# Shaping an antibody against adenosylcobinamide kinase

The target is adenosylcobinamide kinase from Bacillota, possibly a single domain of it: MVLVIGGTGSGKLDYVKSLGYSQEEIADGLIDGRSVVYHLQNIVFDDPDRAPELLDVLLEKEVVVCDEVGSGIIPLSARERQAREATGRLCIQLAKHASRVVRLVCGIPTVIKG

The starting antibody Fv, numbered sequentially along each chain: VH: QVQLVQSGAEVKKPGSSVKVSCKASGGTLSSVPTSWVRQAPGQGLEWMGWIIIKRGKTNYAQKFQGRVIITADESSNTAYMELNSLKSEDTAVYYCAKKGTSSEVDSSLDYKSLYAIWGQGTMVTVSS VL: DIVLTQTPLSLPVSLGDQASISCRSSQSLDKGGVLSFLHWYLQKPGQSPKLLIYKASNRASGVPDRFSGSGSGTDFTLKISRVEAEDLGVYFCSQLDVSNILTFGAGTKLELK

This is the structural model for those sequences.
């Protein structure tokens, strides 16, 4: 499994497509039989308490794409803070098991693991 | 317009093997799962396994693990299912089925992620 | 592993009758952000299965509106408001999981009395 992280609008989807994944292979905001999970942070936001339960199924995916949890100073609701923390914890576990971790900054991919 | 055309009926002896082909026309097998499903006479449908050609990946039902081999030839747009050590219980119609791609179906993205495209079936009879 | 239980296994009808077929899943198909979906196929005699209803309630292309699906979680129902001769055959409920594995119920044979 390859973990792709970066800020909103950092070019993550274009990067995944450059790896040869077509649109029909990408599940956006849900987890089903498709090989690529996109917008993982949105899935976690829907039910942050159950985010750890996603780990085993996500590790079977080819690519998992998630917004990087930033250190921004913008105030967050309690729900948003919970979801941000749950996403961060899940991504730590994903990165431990991933064969590769790629970070996008301004459309520039950097391999940070693998 | 997308069609899956399977090879013809076969009669086999116990202990032998069969290899059934499934050729796609008007669409592609490459990036989506192609599954094999069988149906014994008067019985229900039984999933055997799938292949994703582009990923070089297969998945087999536990019941058939060690007896079934699913392969494909991307250049001919054809999937194959080989079943070894045939028994009389393996007498069945064997179907291939595939998920749609964005260019192969007019419906929503959800519909494209389903096994909506089926071959005509291949009767395999195992008898002494 | 998911087990799909269909009832009844045989459903004798007269043309024009309402028909109802049940499918029960051994586990909920909605598990915390991981969705698997129940589908219905119709297999007419001598034909391959055809997708009839997807995601519990959506009719596939070309399926008449006399077919409706409902249900969620573990309990799902297919209804035919007025059975026609072309509706005869075997109905299978099916689950497609996150590993692209198809699971089928045993089938319900819709046949004339």
């Amino acid at each position: 499994m390859v973990l792709v992280i970066g800020g909103t609008g950092s070019g993550k989807l274009d990067y995944v497509k450059s790896l040869g994944y077509s649109q029909e292979e990408i599940a956006d905001g849900l987890i089903d039989g498709r090989s690529v999970v996109y917008h993982l942070q949105n899935i976690v936001f829907d039910d942050p308490d159950r985010a750890p339960e996603l780990l085993d199924v996500l590790l079977e995916k080819e690519v998992v794409v998630c917004d990087e949890v930033g250190s921004g100073i913008i105030p967050l609701s309690a729900r948003e803070r919970q979801a941000r923390e749950a996403t961060g914890r899940l991504c730590i576990q994903l990165a431990k098991h991933a064969s590769r971790v790629v970070r996008l900054v301004c459309g520039i991919p950097t391999v940070i693991k693998g | 317009q997308v069609q899956l055309v399977q090879s013809g009926a076969e009669v086999k002896k116990p202990g032998s093997s069969v290899k059934v082909s499934c050729k796609a026309s008007g669409g592609t097998l490459s990036s989506v799962p192609t599954s094999w499903v069988r149906q014994a006479p008067g019985q229900g449908l039984e999933w055997m396994g799938w292949i994703i050609i582009k990923r070089g990946k297969t998945n087999y039902a536990q019941k058939f693990q060690g007896r079934v081999i699913i392969t494909a030839d991307e250049s001919s747009n054809t999937a194959y299912m080989e079943l070894n050590s045939l028994k009389s219980e393996d007498t069945a119609v064997y179907y291939c089925a595939k998920k749609g791609t964005s260019s192969e179906v007019d419906s929503s993205l959800d519909y494209k992620s389903l096994y909506a495209i089926w071959g005509q079936g291949t009767m395999v009879t195992v008898s002494s | 592993d998911i087990v799909l239980t269909q009832t009844p296994l045989s459903l004798p009808v007269s043309l024009g009758d309402q028909a109802s077929i049940s499918c029960r899943s051994s586990q909920s198909l909605d598990k915390g952000g991981v969705l698997s979906f129940l589908h219905w196929y119709l297999q007419k005699p001598g034909q391959s299965p055809k997708l009839l209803i997807y995601k519990a309630s959506n009719r596939a292309s070309g399926v008449p509106d006399r077919f409706s699906g409902s249900g969620s979680g573990t309990d799902f129902t297919l209804k035919i408001s007025r059975v026609e001769a072309e509706d005869l055959g075997v109905y299978f409920c099916s689950q497609l999981d996150v590993s692209n594995i198809l699971t089928f119920g045993a089938g319900t044979k819709l046949e004339l009395k």

All structures and binding effects here are computed predictions, and none has been tested experimentally.

## The CDR3 loops and their neighbors

Q: In round 1, do tyrosine in place of heavy Thr101 and aspartate in place of light Val98 improve binding?

A: No, predicted binding declines. Thr101 rests against target Glu24, and Val98 against target Ile31, Asp32 and Val57. The variant has no reliable placement, but aspartate plausibly suits neither greasy neighbors nor another acid.

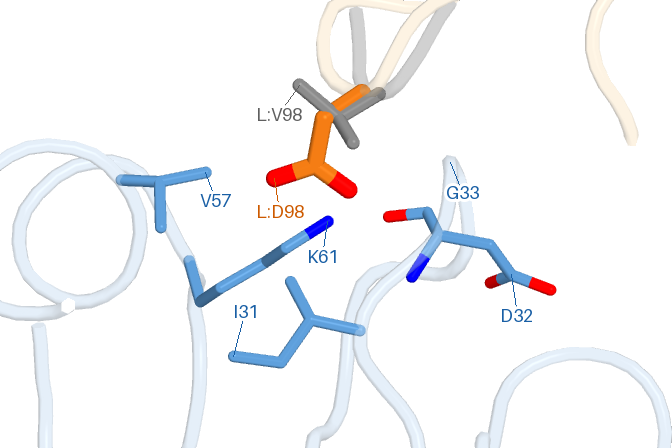
Aspartate in place of light Val98, overlaid on the earlier pose near target Ile31, Asp32 and Val57, with the old side chain gray, the new orange and target residues blue. In every panel, a dashed line is a polar contact in that particular model; the discussion ignores those that don't recur across predictions.

Q: Could round 2, with threonine in place of heavy Val32, glycine in place of heavy Ser102 and lysine in place of light Asn100, weaken the interaction?

A: Yes, it is predicted to weaken greatly. The heavy residues only graze target Glu24, whereas Asn100 hydrogen-bonds to the backbone of target Gly33. No convincing pose emerges, perhaps because lysine cannot reproduce that short link.

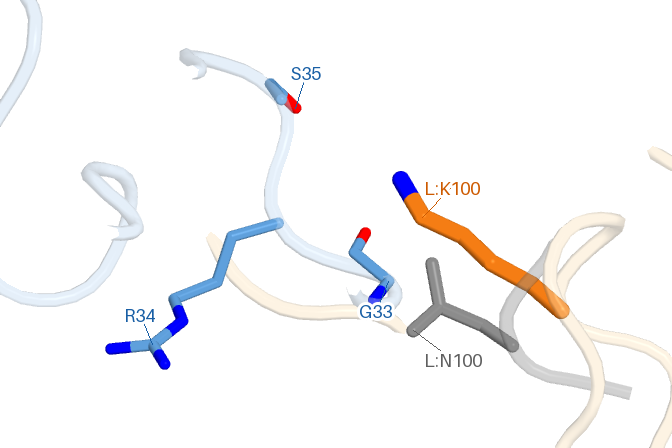
Lysine in place of light Asn100, overlaid on the earlier pose near target Gly33 and Arg34.

Q: Round 3 puts serine in place of heavy Lys99 and histidine in place of light Asn100: keep or toss?

A: Toss; modeled binding worsens sharply, with no dependable pose. Lys99 merely brushes target Gly33. Losing Asn100 again suggests its small amide matters, though it never changes alone.

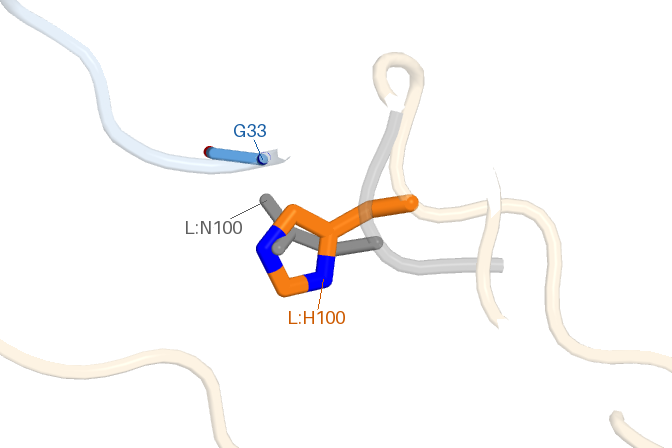
Histidine in place of light Asn100, overlaid on the earlier pose beside target Gly33.

Q: Does round 4, with valine in place of heavy Lys112 and isoleucine in place of light Val34, make the antibody less effective?

A: No, it is predicted to bind better and becomes the current lead. Val112 leans on target Glu24, where lysine had no lasting contact. In CDR-L1, Ile34 keeps target Ile31 and also reaches Leu54 and Val57, so its extra carbon may fill out this hydrophobic patch. Either mutation could drive the gain.

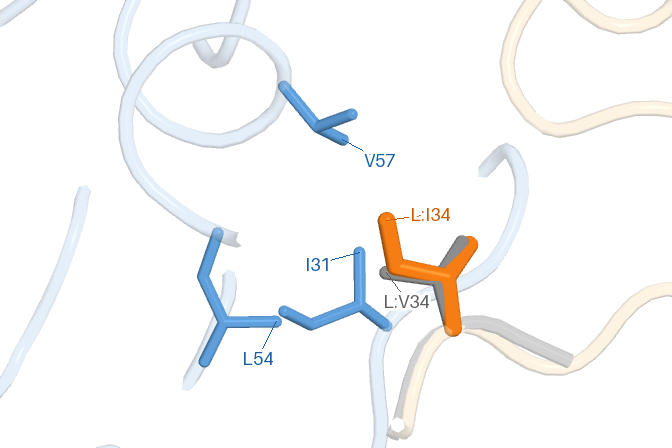
Isoleucine in place of light Val34, with target Ile31, Leu54 and Val57.

Q: In round 5, do aspartate in place of heavy Thr101 and arginine in place of heavy Ser113 improve on the current lead?

A: No, predicted binding declines steeply. Asp101 sits near target Glu24, where like charges probably repel, and Arg113 finds no stable partner. The pose shifts, separating heavy Val112 from target Glu24 and light Val98 from target Val57.

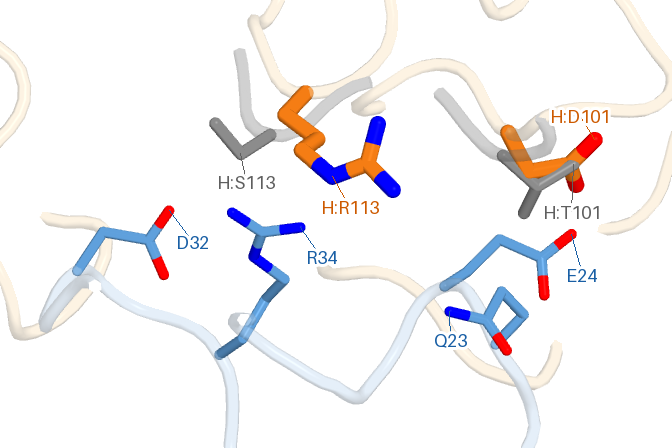
Aspartate in place of heavy Thr101 and arginine in place of heavy Ser113, with target Glu24, Asp32 and Arg34.

Q: Could round 6, with arginine in place of heavy Lys57 and proline in place of heavy Ser113, weaken the interaction?

A: Unlikely; it is expected to stay similar, and the current lead stands. Pro113 settles against target Arg34, but position 57 in CDR-H2 loses its salt bridge to target Glu62, and heavy Val112 leaves target Glu24. The gain and losses may cancel.

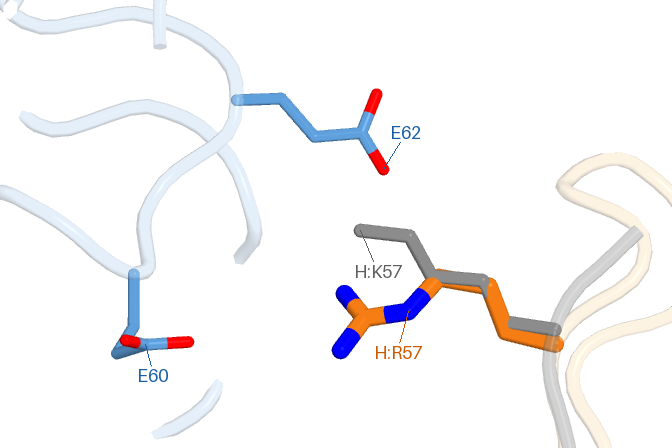
Arginine in place of heavy Lys57, with target Glu60 and Glu62.

Q: Round 7 puts asparagine in place of heavy Ser113 and lysine in place of light Ser99: keep or toss?

A: Keep; predicted binding improves, making this the current lead. Ser113 only skims target Asp32, while asparagine hydrogen-bonds to it and lies against Arg34. Lys99 forms a salt bridge with target Glu60, where serine had no consistent contact. Both suit this acidic surface, but their shares are unknown.

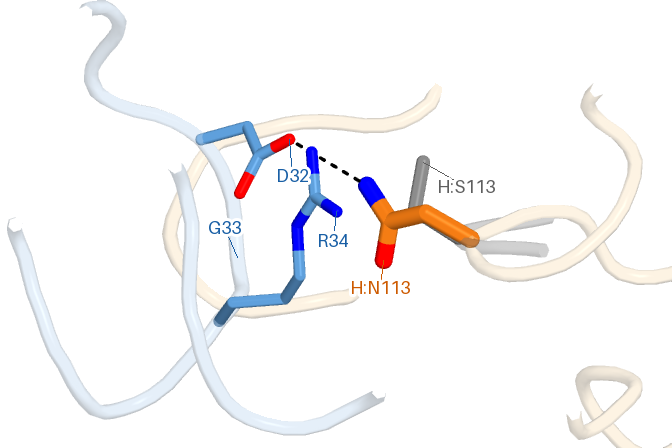
Asparagine in place of heavy Ser113, with target Asp32, Gly33 and Arg34.

## Around CDR-L1 and CDR-H2

Q: Does round 8, with glutamate in place of light Lys31, valine in place of light Leu35 and asparagine in place of light Ser36, make the antibody less effective?

A: No; it is about equally effective in the prediction, and is set aside. Glu31 gains a salt bridge to target Arg50. Val35 preserves leucine's contact with target Leu30 and backbone hydrogen bond to Ile31, while position 36 stays unengaged. Elsewhere, some packing is gained, but heavy Arg55 loses its hydrogen bond to target Gly20.

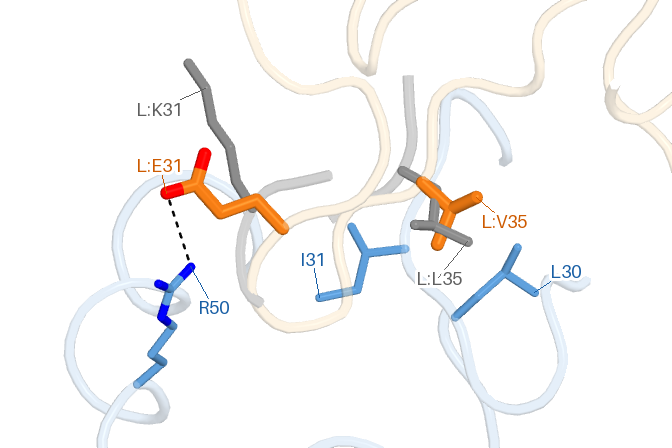
Glutamate in place of light Lys31 and valine in place of light Leu35, with target Leu30, Ile31 and Arg50.

Q: In round 9, do isoleucine in place of light Lys31 and threonine in place of light Val98 improve on the current lead?

A: No, predicted binding is on a par, so neither stays. Ile31 only grazes the target helix around Arg50. Thr98, shaped like valine, retains target Asp32 and Val57 but drops Ile31. Light Ile34 also loses target Val57, and light Leu35 its backbone bond, with little apparent cost.

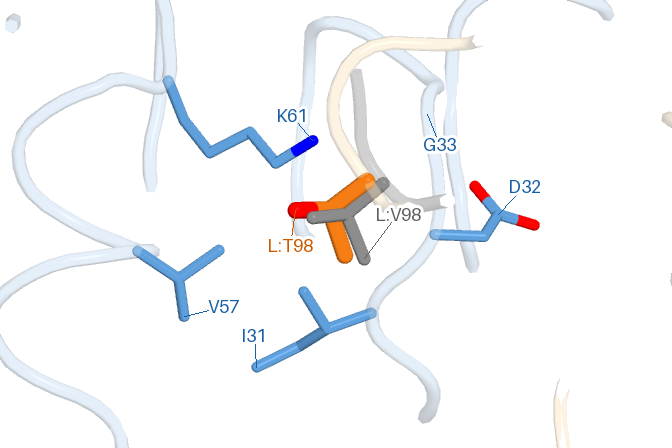
Threonine in place of light Val98, with target Ile31, Asp32 and Val57.

Q: Could round 10, with leucine in place of heavy Arg55, glycine in place of light Ile34 and serine in place of light Val98, weaken the interaction?

A: Yes, the predicted loss is large, with no trustworthy pose. Arg55 bridges target Glu25 and Glu62, bonds to the Gly20 backbone and rests on Tyr21. Leucine lacks its charge, and the smaller light-chain residues probably uncover the patch around target Ile31.

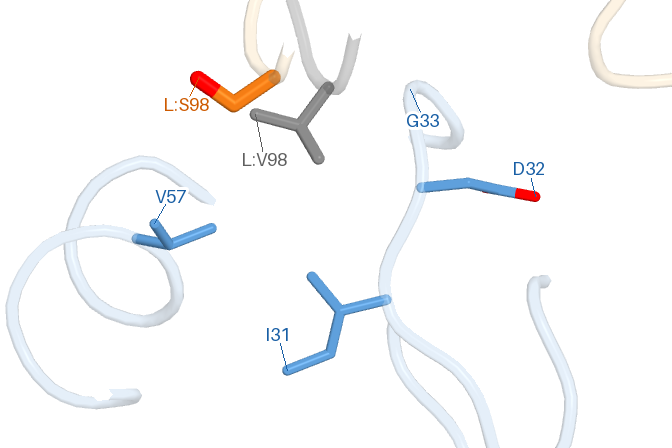
Serine in place of light Val98, overlaid on the earlier pose near target Ile31, Asp32 and Val57.

Q: Round 11 puts leucine in place of heavy Arg55 and serine in place of light Gly33: keep or toss?

A: Toss; computed binding is far worse and the placement uncertain. Besides sacrificing the arginine's salt bridges, this replaces a glycine whose backbone hydrogen-bonds to that of target Ile31. A side chain there might distort the loop.

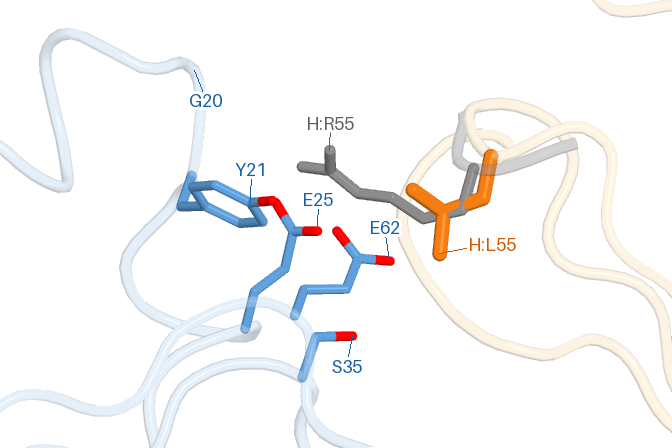
Leucine in place of heavy Arg55, overlaid on the earlier pose near target Tyr21, Glu25 and Glu62.

Q: Does round 12, with valine in place of light Leu35, asparagine in place of light Ser36 and tyrosine in place of light Phe37, make the antibody less effective?

A: No, it is predicted to be more effective and becomes the current lead. Unlike phenylalanine, Tyr37 touches target Asp32 and hydrogen-bonds to it, presumably through its hydroxyl. Positions 35 and 36 behave as in round 8, making tyrosine the likeliest contributor, though it is not isolated. Meanwhile heavy Arg55 gains packing against target Glu62, and heavy Asn113 leaves target Arg34.

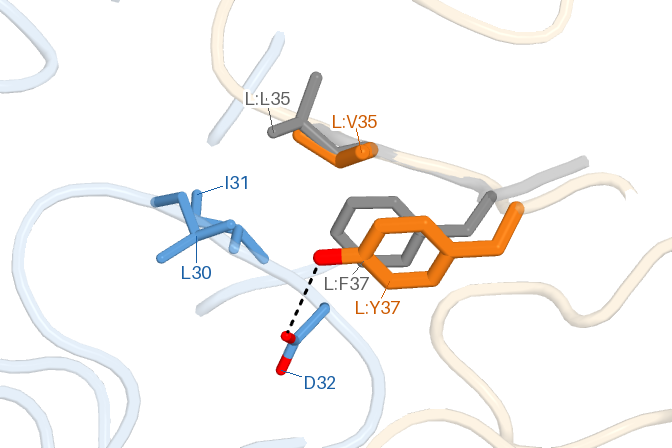
Valine in place of light Leu35 and tyrosine in place of light Phe37, with target Leu30, Ile31 and Asp32.

Q: In round 13, do tyrosine in place of heavy Arg55, alanine in place of light Gly33 and glutamate in place of light Asp97 improve on the current lead?

A: No, predicted binding falls heavily, and no firm pose appears. Tyrosine cannot supply the salt bridge to target Glu25, and alanine may disturb the backbone pairing with target Ile31. Asp97 has only a glancing contact with target Gly33.

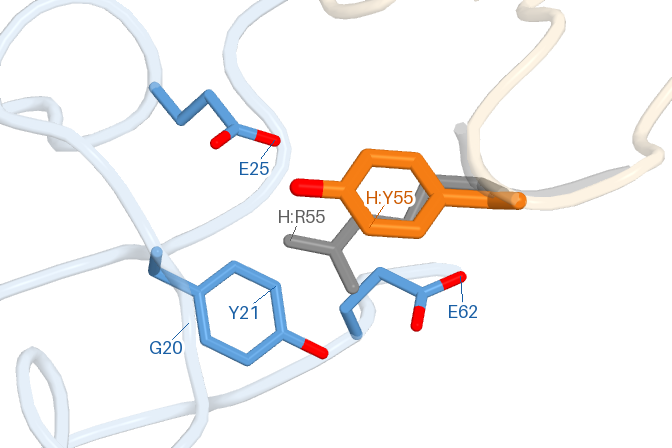
Tyrosine in place of heavy Arg55, overlaid on the earlier pose near target Tyr21, Glu25 and Glu62.

## CDR-H1 and the interface rim

Q: Could round 14, with tyrosine in place of heavy Ser31, valine in place of heavy Lys57 and histidine in place of light Asp97, weaken the interaction?

A: Yes, severely in the prediction, which yields no credible pose. Ser31 hydrogen-bonds to target Glu24 and nestles against Glu25, where a ring may not fit. Valine also forfeits the salt bridge to target Glu62.

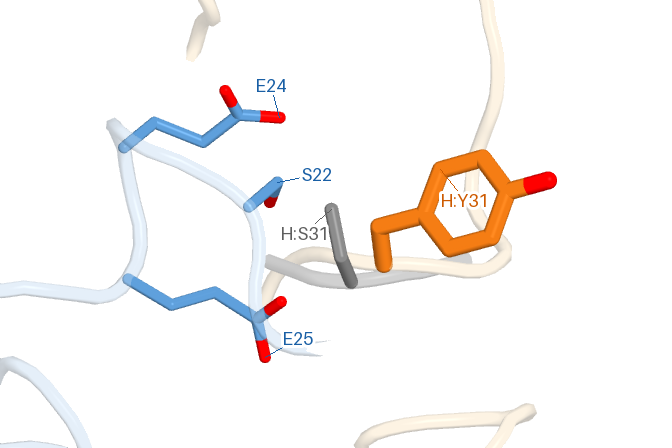
Tyrosine in place of heavy Ser31, overlaid on the earlier pose near target Ser22, Glu24 and Glu25.

Q: Round 15 puts leucine in place of light Asp97 and arginine in place of light Lys99: keep or toss?

A: Toss; modeled binding worsens greatly and the antibody docks differently. Position 99 trades its salt bridge with target Glu60 for a backbone hydrogen bond, and Leu97 holds no contact. Asp97 may support the loop's shape, since its slight contact explains little.

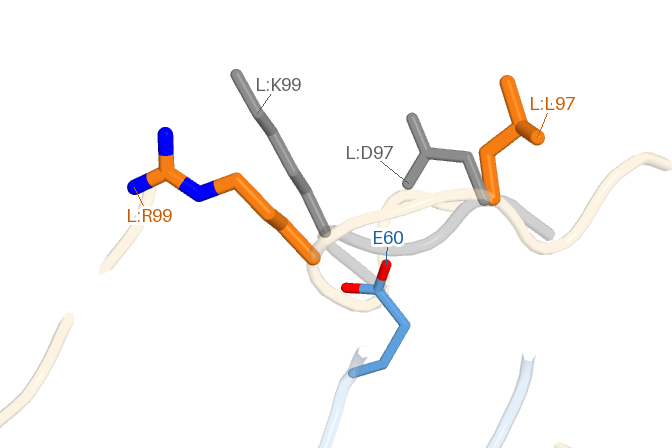
Leucine in place of light Asp97 and arginine in place of light Lys99 near target Glu60, with the old binder overlaid on the new pose.

Q: Does round 16, with alanine in place of heavy Pro33 and glutamate in place of light Lys31, make the antibody less effective?

A: Yes, predicted binding is weaker, although Glu31 again pairs with target Arg50. Neither residue at heavy 33 engages the target, so the contacts leave the decline unexplained; proline may help brace CDR-H1.

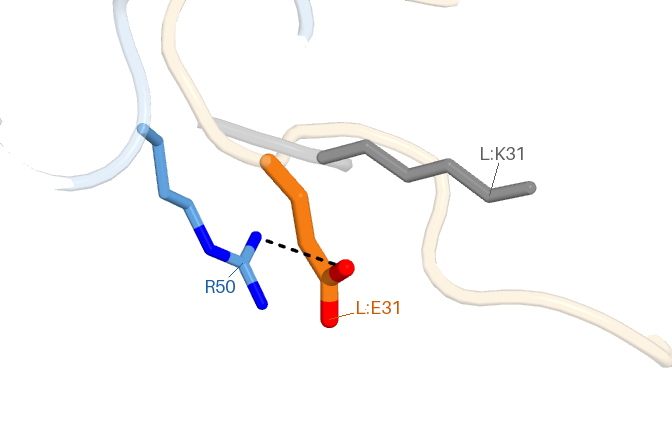
Glutamate in place of light Lys31, with target Arg50.

## The whole interface

The best design comes from round 12 and carries the mutations of rounds 4, 7 and 12. It is predicted to bind far better than the start, with moderate confidence in the interface.

Its sequence: VH: QVQLVQSGAEVKKPGSSVKVSCKASGGTLSSVPTSWVRQAPGQGLEWMGWIIIKRGKTNYAQKFQGRVIITADESSNTAYMELNSLKSEDTAVYYCAKKGTSSEVDSSLDYVNLYAIWGQGTMVTVSS VL: DIVLTQTPLSLPVSLGDQASISCRSSQSLDKGGIVNYLHWYLQKPGQSPKLLIYKASNRASGVPDRFSGSGSGTDFTLKISRVEAEDLGVYFCSQLDVKNILTFGAGTKLELK

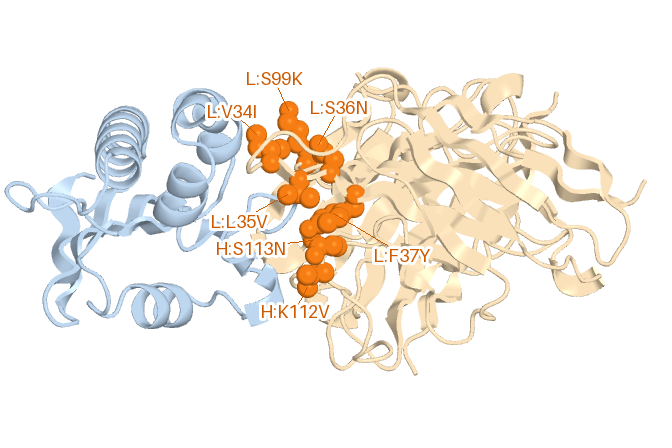
The final complex, with the target pale blue, the binder pale orange and side chains that differ from the start as orange spheres.

The predictions favor positive side chains facing the target's acids: heavy Lys54 and Arg55 at Glu25, heavy Lys57 at Glu62 and light Lys99 at Glu60. Target Glu24 suits small, uncharged partners, namely heavy Ser31, Thr101 and Val112.

Along the target's Leu30 to Gly33 loop, they favor backbone pairing through light Gly33 and Val35, neutral hydrogen-bond donors at light Tyr37 and Asn100, and a compact branched residue at light 98. Light Ile34 supplies hydrophobic cover for target Ile31, Leu54 and Val57.

Although mutations always come in groups, the predictions argue against aspartate at heavy 101 or light 98, and against replacing heavy Arg55 or light Gly33, Asp97 or Asn100. A salt bridge to target Arg50 brings no predicted gain in either combination tried.